# Shaping a Minibinder for an S24 Family Peptidase

The target is an S24 family peptidase from Neisseriaceae, possibly a single domain of the full protein. Its site combines nonpolar side chains on strands and a short helix with acidic and basic residues, many of them in loops.

Target sequence: MCNNKGCSKSDDPSGDHIRFERLDVIAALGDGYINNETAEVVDFVHVDKAWAREKLGGNLSRIQVITARGDSMQGTIEDGDVLFVDTSVRSFEGEGVYLLSFADGLKAKRLQASVSGGLLVISDNPLYRTETIENDKLEKLIICGKVRGAWHLSGF

Starting binder, a helical design of 67 residues: SSAAILGRAFFLLPIILIQVRQLSGKKQKKLKKKLKKFIKKYKKYFEGPEADEEMRQTYAEAKAAVQ

Predicted structure:
């Protein structure tokens, strides 16, 4: 009947939630490049305070909330999931899911150290090939942040 | 808030800068024009009191890249 977005007047009645602005970054890239004119706040995400403390750490000012697009991380991140990205992380700091900038756009991928000294760029969807980045290509890798958490908002 | 706007701009700026450096020809020229607009739009935030040294450094690199 009345959807929650239209009927709710109490966003944080107990003080147990933190509000984030969600950006539509993928739609803002346009023809595969950054188009800042369309990086708009799409909506707000209210996050349980305990969850935020555990998953996002203490530097919440560096957390950006964006929408995942595509299926390359299916099984871990679904298309349409809300990603909580720690943008203070700009280099590899251990195995995890990272937001990477490629010439053809932003992509979430799992990074893992290779025994040969490079990085494995892993799509958690097994239909996609793992790539190895080594040598001078490793220094050209652009890490935009580390994904600390993912949420499926449309089911809430 | 001005802090949230600065945070979003700083998230986007290194992405734009690196794509400018990686592309060439017509695509690079178009992206440089977009970067110039970005620099103008967010100047007061990056030069304001809420920007830290990392943000100011990245902003300076972006300005140099469009010269």
């Amino acid at each position: 009947m009345c959807n929650n977005k239209g009927c709710s007047k109490s966003d944080d009645p107990s003080g147990d939630h933190i509000r984030f602005e969600r950006l539509d970054v993928i739609a803002a890239l346009g023809d595969g490049y950054i188009n800042n004119e369309t990086a708009e706040v799409v909506d707000f995400v209210h996050v349980d305070k305990a969850w935020a403390r555990e998953k996002l750490g203490g530097n919440l000012s560096r957390i950006q909330v964006i929408t995942a697009r595509g299926d390359s991380m299916q099984g871990t991140i679904e298309d349409g999931d809300v990603l909580f990205v720690d943008t203070s992380v700009r280099s590899f700091e251990g195995e995890g899911v990272y937001l990477l900038s490629f010439a053809d756009g932003l992509k979430a991928k799992r990074l893992q150290a290779s025994v040969s000294g490079g990085l494995l760029v892993i799509s958690d969807n097994p239909l996609y090939r793992t790539e190895t980045i080594e040598n001078d290509k490793l220094e050209k890798l652009i890490i935009c942040g580390k994904v600390r958490g993912a949420w499926h908002l449309s089911g809430f | 808030s001005s802090a949230a706007i600065l945070g979003r701009a700083f998230f986007l700026l290194p992405i734009i800068l690196i794509q400018v450096r990686q592309l060439s020809g017509k695509k690079q020229k178009k992206l440089k024009k977009k970067l110039k607009k970005f620099i103008k739009k967010y100047k007061k935030y990056f030069e304001g009191p809420e920007a830290d040294e990392e943000m100011r450094q990245t902003y300076a690199e972006a300005k140099a890249a469009v010269q």

Every structure and outcome here is predicted by computation, and none is measured. Each candidate is made from the working design, the best so far, and compared with it.

## The binder's helices

Q: What does I16M, in helix 1, do to the starting design?

A: The calculation is indifferent. Flexible methionine replaces branched isoleucine, but neither version can be placed reliably on the target, so contacts offer no explanation.

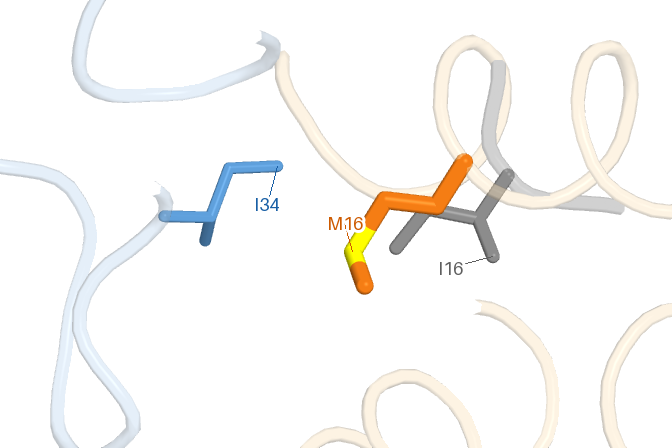
I16M is shown near target Ile34, with the old side chain gray, the new one orange and target residues blue. Here and below, any dashes link polar atoms that lie close in one sampled model; only those that persist from model to model count as bonds in the text.

Q: How about F11Y+M55W, in helices 1 and 3?

A: This pair is disfavored. It adds a hydroxyl at one position and a bulky ring at the other, but without a dependable binding arrangement the cause stays unknown.

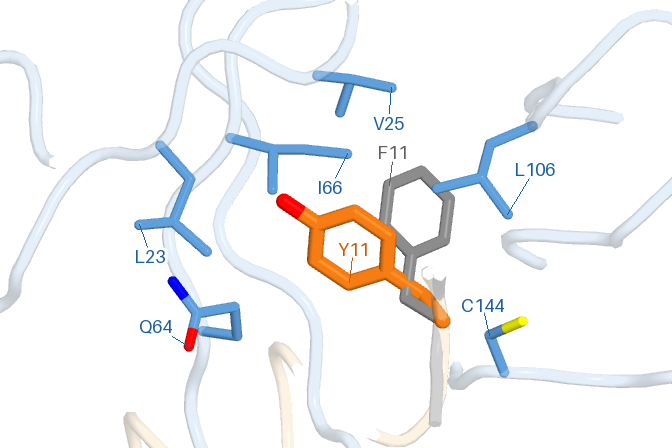
F11Y is shown among target Leu23, Ile66 and Leu106, with the old binder laid onto the new pose.

Q: Does shifting an arginine along helix 1, with G7R+R8N, matter?

A: The result is about even. Net charge is preserved, and the binder's placement remains uncertain.

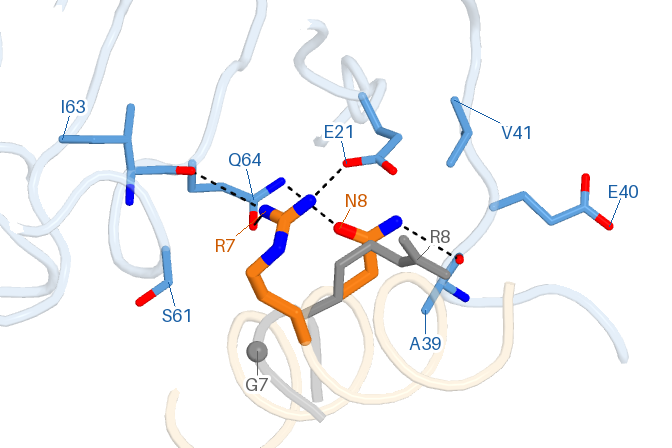
G7R+R8N is shown with target Glu21, Glu40, Val41 and Gln64.

Q: What follows from L12F+K34Q, in helices 1 and 2?

A: The calculation has no preference. Adding an aromatic ring and removing a positive charge leaves the binder without a well-defined position.

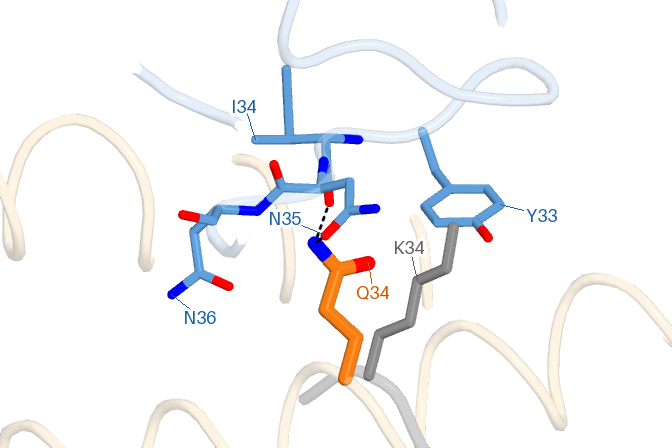
K34Q is shown beside target Tyr33, Ile34, Asn35 and Asn36.

Q: And L31I+F38Y, both in helix 2?

A: They come out level, so the starting sequence remains the working design. Binder Ile31 now rests against target Tyr33, while binder Tyr38 finds no lasting partner. Gaining a contact need not improve a design.

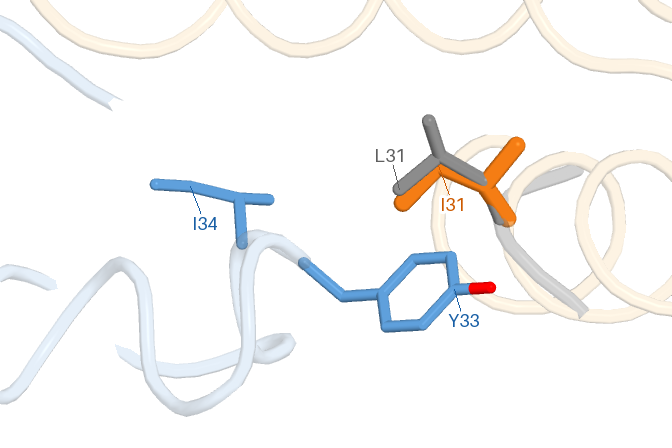
L31I is shown with target Tyr33 and Ile34.

## Helix 1 and the surface opposite

Q: What happens with A3L+P14F, both in helix 1?

A: The pair is strongly favored by the calculation and becomes the working design. The binder now has a defined position, with its Phe14 against target Arg90 and Cys144, while its Leu3 makes no consistent contact. Proline lacks the backbone NH that a helix uses for hydrogen bonding, so phenylalanine may both repair the helix and add packing surface. This candidate alone cannot divide the credit.

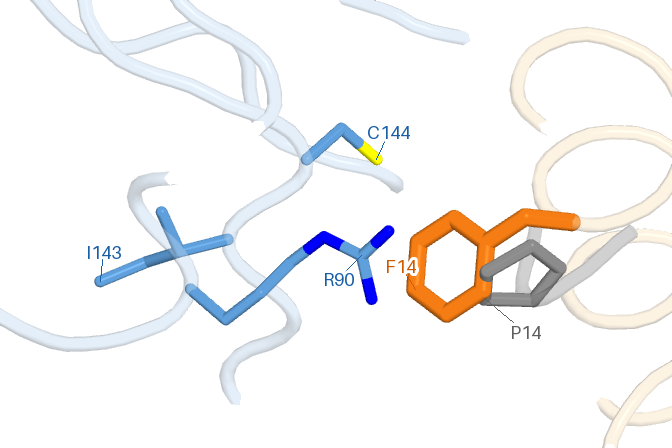
P14F is shown with target Arg90, Ile143 and Cys144.

Q: How does R8Y+K37L, removing positive charges from helices 1 and 2, fare?

A: It is strongly disfavored. Binder Arg8 forms salt bridges with target Glu21 and Glu40, whereas tyrosine only lies against target Leu23 and Ala39. Binder position 37 gives up a glancing contact with target Asn36. The binder shifts, and despite new polar contacts elsewhere, its Phe11 leaves target Leu23. Lost charge pairing is a plausible cause, though the substitutions are not separated.

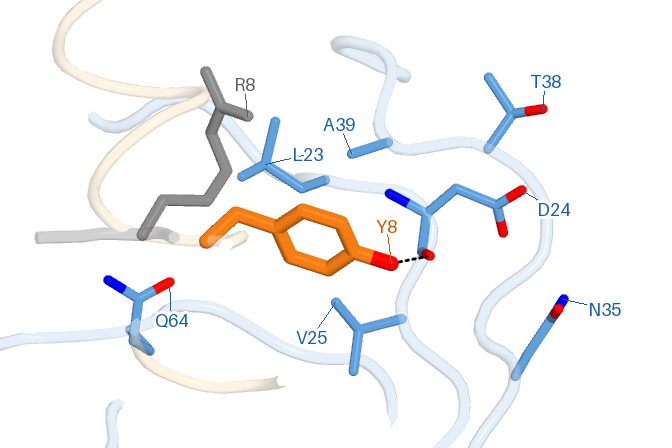
R8Y is shown with target Leu23, Val25 and Ala39.

Q: What comes of trimming a helix 1 side chain with I18V?

A: The calculation favors it, and Val18 is carried forward. Both side chains meet target Ile142, but now binder Phe14 reaches that residue too. The smaller valine may let its neighbor settle closer.

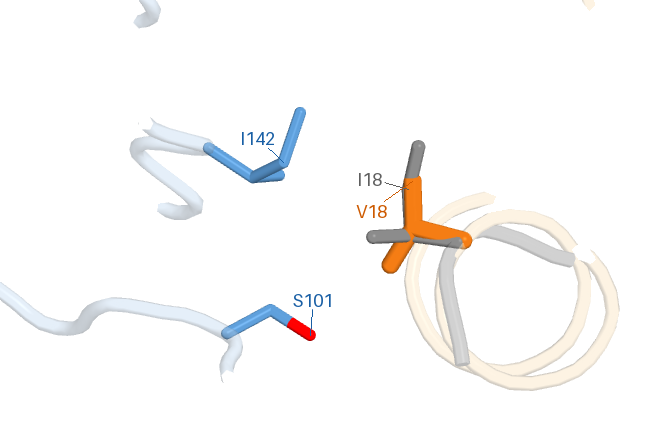
I18V is shown with target Ser101 and Ile142.

Q: What about F14R+K27S, in helices 1 and 2?

A: This candidate is strongly disfavored. Binder Arg14 hydrogen-bonds to target Thr87, but loses the ring's contacts with target Ile142 and Cys144 and brings positive charge close to target Arg90. Binder position 27 has no regular partner either way. Salt bridges form elsewhere, yet binder Gln19 and Gln22 lose contacts at target Ser101. Repulsion and lost packing probably outweigh the gains.

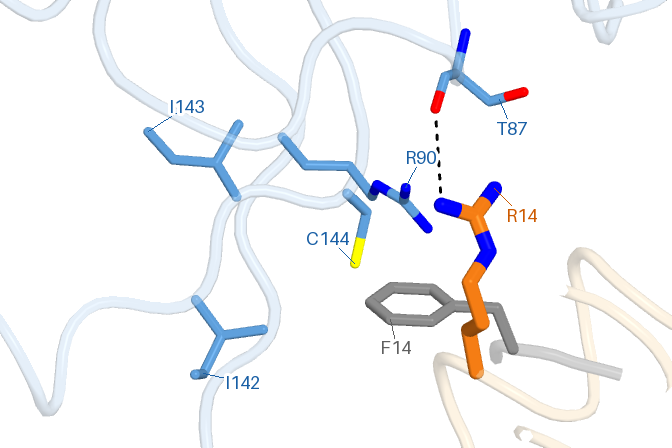
F14R is shown with target Thr87, Arg90, Ile142 and Cys144.

Q: How does helix 1 respond to L12P?

A: The calculation strongly disfavors it. Binder position 12 trades target Glu40 for Ala39, and the binder moves, pulling its Phe11 away from target Leu23 and Ile66 toward Cys144. Proline likely distorts the helix that presents these side chains.

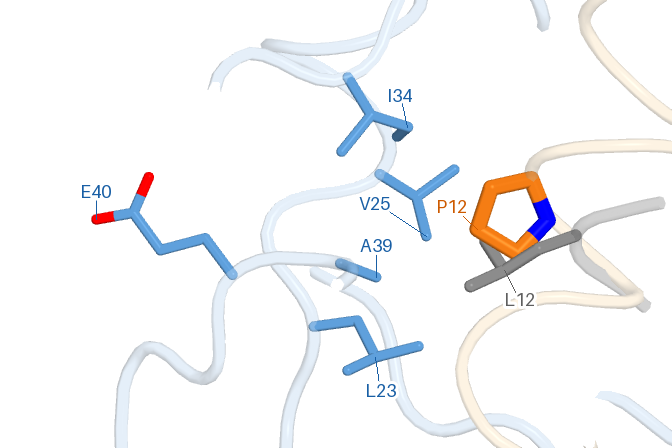
L12P is shown with target Leu23, Ala39 and Glu40.

Q: And L12F at the same position?

A: It is a draw, and Leu12 stays. The ring keeps the contact with target Glu40 and adds target Leu23 and Ala28, for no predicted gain. This position seems to tolerate extra bulk much better than a disturbed backbone.

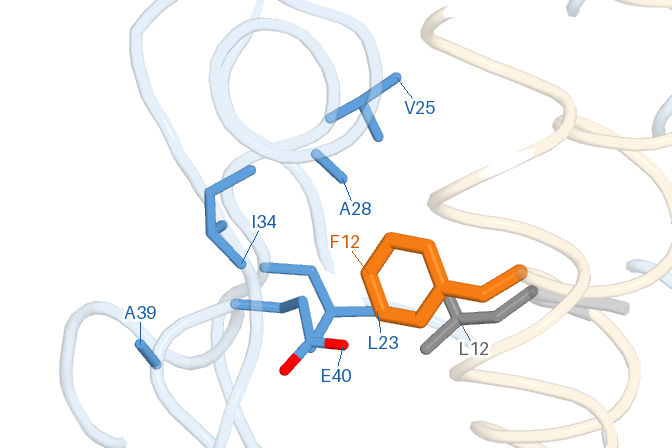
L12F is shown with target Leu23, Ala28 and Glu40.

## The binder's loop and its flanking helices

Q: What is the effect of F10H+L23N, in helix 1 and the following loop?

A: The pair is favored and joins the working design. Binder Leu23 only grazes target Ala103, whereas Asn23 sits against it and hydrogen-bonds to its backbone, which binder Lys27 now also bonds to. Binder Phe10 leans on target Arg62, while histidine merely brushes Arg62 and Arg90. Some packing is lost, including binder Phe14 against target Ile142. The new backbone bonds may explain the gain, but neither substitution is tested alone.

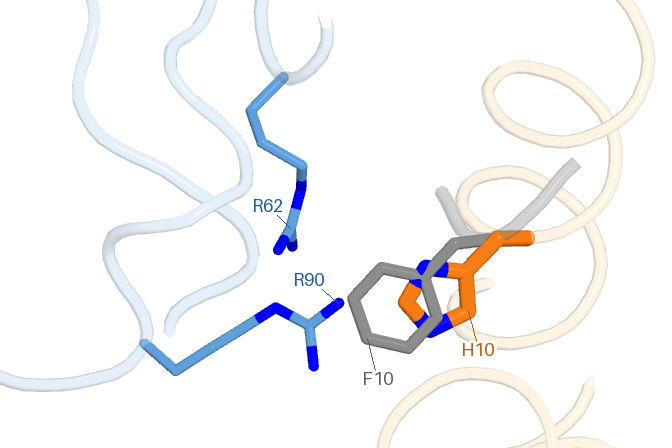
F10H is shown with target Arg62 and Arg90.

Q: Does F38M, in helix 2, make a difference?

A: Hardly any, by the calculation, so Phe38 stays. The ring only skims target Glu40, and methionine makes no persistent contact, suggesting that little of the interface depends on this position.

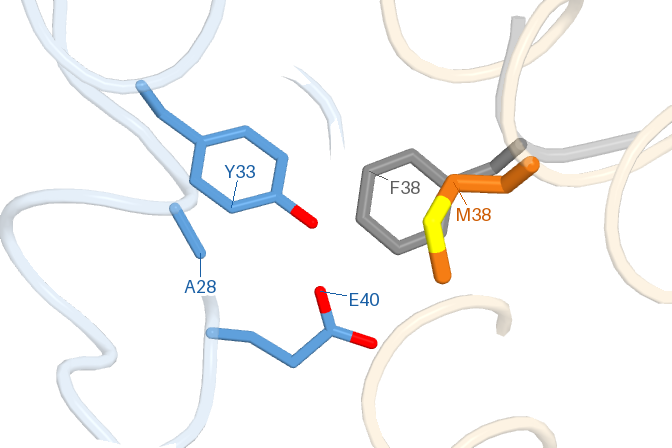
F38M is shown with target Ala28, Tyr33 and Glu40.

Q: How does F14R+K27S fare in the present working design?

A: It is disfavored again, though less severely. Binder Arg14 loses target Cys144 and sits near the like charge of target Arg90. This time K27S also removes a hydrogen bond to the backbone of target Ala103, so either substitution could contribute.

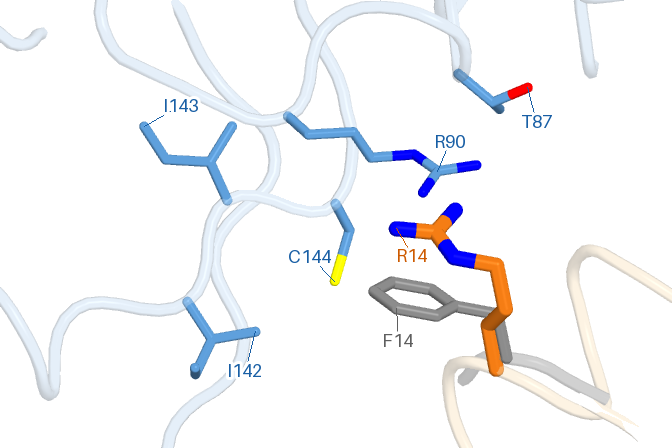
F14R is shown beside target Thr87, Arg90 and Cys144.

Q: What about F14W+N23L, a larger ring in helix 1 with leucine back in the loop?

A: The calculation disfavors the combination. Binder Trp14 keeps target Arg90 and Cys144 and adds Ile142. Binder Leu23 still meets target Ala103, but its side chain cannot hydrogen-bond, and binder Lys27 loses its bond there too. The cost may lie in the loop, so tryptophan itself is not ruled out.

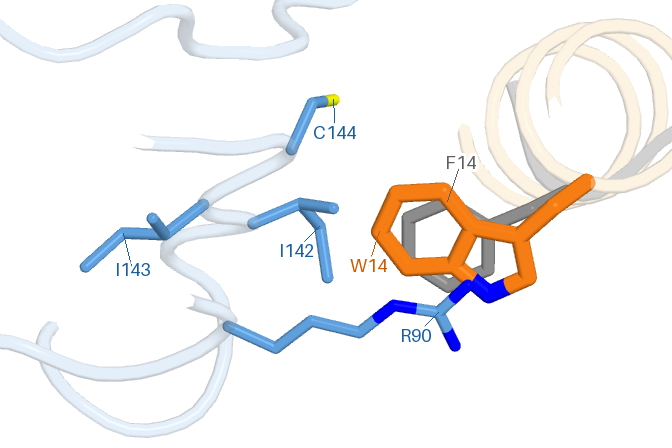
F14W is shown with target Arg90, Ile142 and Cys144.

Q: What does F14P, restoring the original helix 1 residue, do on its own?

A: It is strongly disfavored. Proline loses target Cys144 and scarcely reaches Arg90. The binder shifts, and its Gln19 lets go of target Leu29 and Ser101. Because binder Leu3 is still present, this isolates position 14 and suggests that P14F drives much of the earlier gain, through helix shape, packing or both.

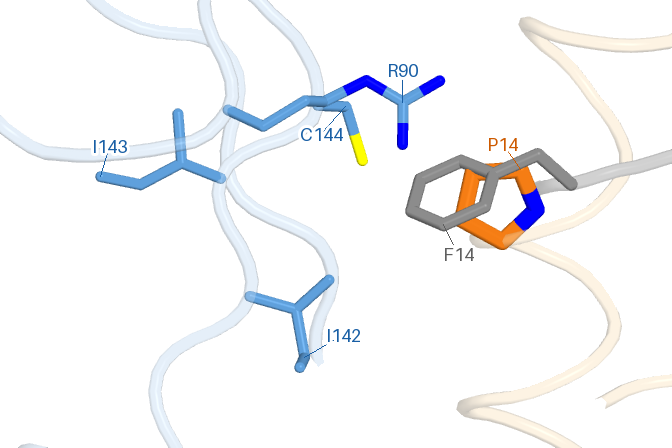
F14P is shown with target Arg90, Ile142 and Cys144.

## Polar contacts along helices 1 and 2

Q: What results from K30H+Y42W, in helix 2?

A: The calculation rates it about equal, and the working design stands. Binder Lys30 loses its salt bridge to target Asp31, and binder Tyr42 its hydrogen bond to target Glu40, with neither replacement holding a contact. Binder Lys34 and Lys41 lose contacts too. The contacts do not explain the tie, although polar pairs exposed to water often contribute little.

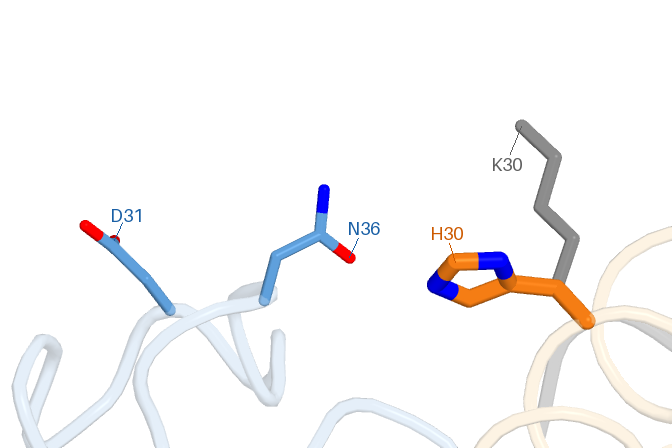
K30H is shown with target Asp31 and Asn36.

Q: How does G7E+Q19Y, in helix 1, turn out?

A: It is strongly disfavored by the calculation. Binder Gly7 lightly touches target Gln64, while glutamate gains a salt bridge to target Lys9. Binder Gln19 lies against target Leu29 and hydrogen-bonds to Ser101 and the Phe102 backbone, whereas tyrosine turns to target Gly105 and Leu106, bonding to the latter's backbone. Binder Asn23 also loses target Ala103. The ring probably disrupts a network suited to a slim amide, though G7E may share the blame.

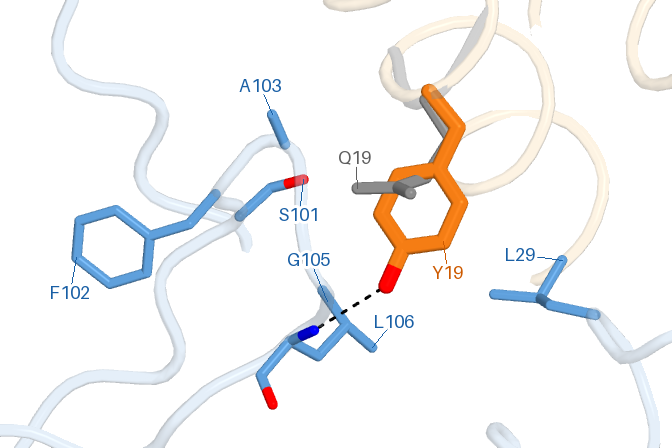
Q19Y is shown with target Leu29, Ser101, Phe102, Gly105 and Leu106.

## The whole interface

The best design overall carries A3L+F10H+P14F+I18V+L23N. It is strongly favored over the start, and its interface is predicted with confidence.

Final sequence: SSLAILGRAHFLLFIILVQVRQNSGKKQKKLKKKLKKFIKKYKKYFEGPEADEEMRQTYAEAKAAVQ

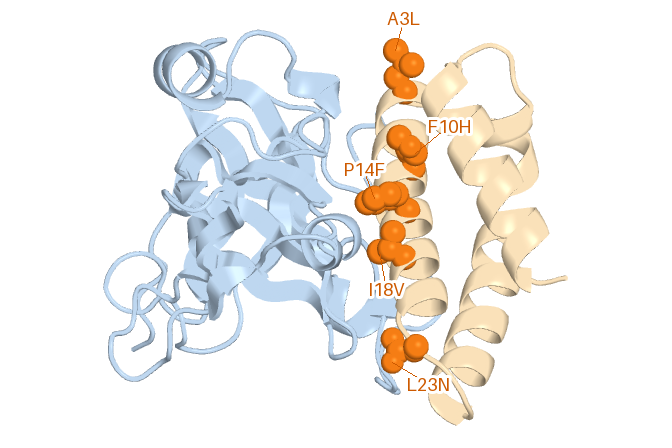
The final complex is shown with the target pale blue, the binder pale orange and side chains that differ from the start as orange spheres.

The predictions favor an unbroken helix 1 with a nonpolar face. Binder Phe11 nestles among target Leu23, Ile66 and Leu99, and binder Ile15, never varied, meets target Val25, Leu29 and Leu106. Phenylalanine suits position 14, opposite target Arg90 and Cys144, and valine is preferred to isoleucine at position 18, beside target Ile142.

Around that face, the favored designs place binder Arg8 against target Glu21, and the amides of binder Gln19, Gln22 and Asn23 along target Ser101 to Ala103. Support for these comes from modelled contacts and paired substitutions, so it is less direct. Binder positions 30, 38 and 42 appear more forgiving.

The predictions argue against proline at binder positions 12 and 14. More tentatively, they also argue against positive charge facing target Arg90, tyrosine in place of binder Arg8 or Gln19, and giving up the hydrogen bonds to the backbone of target Ala103.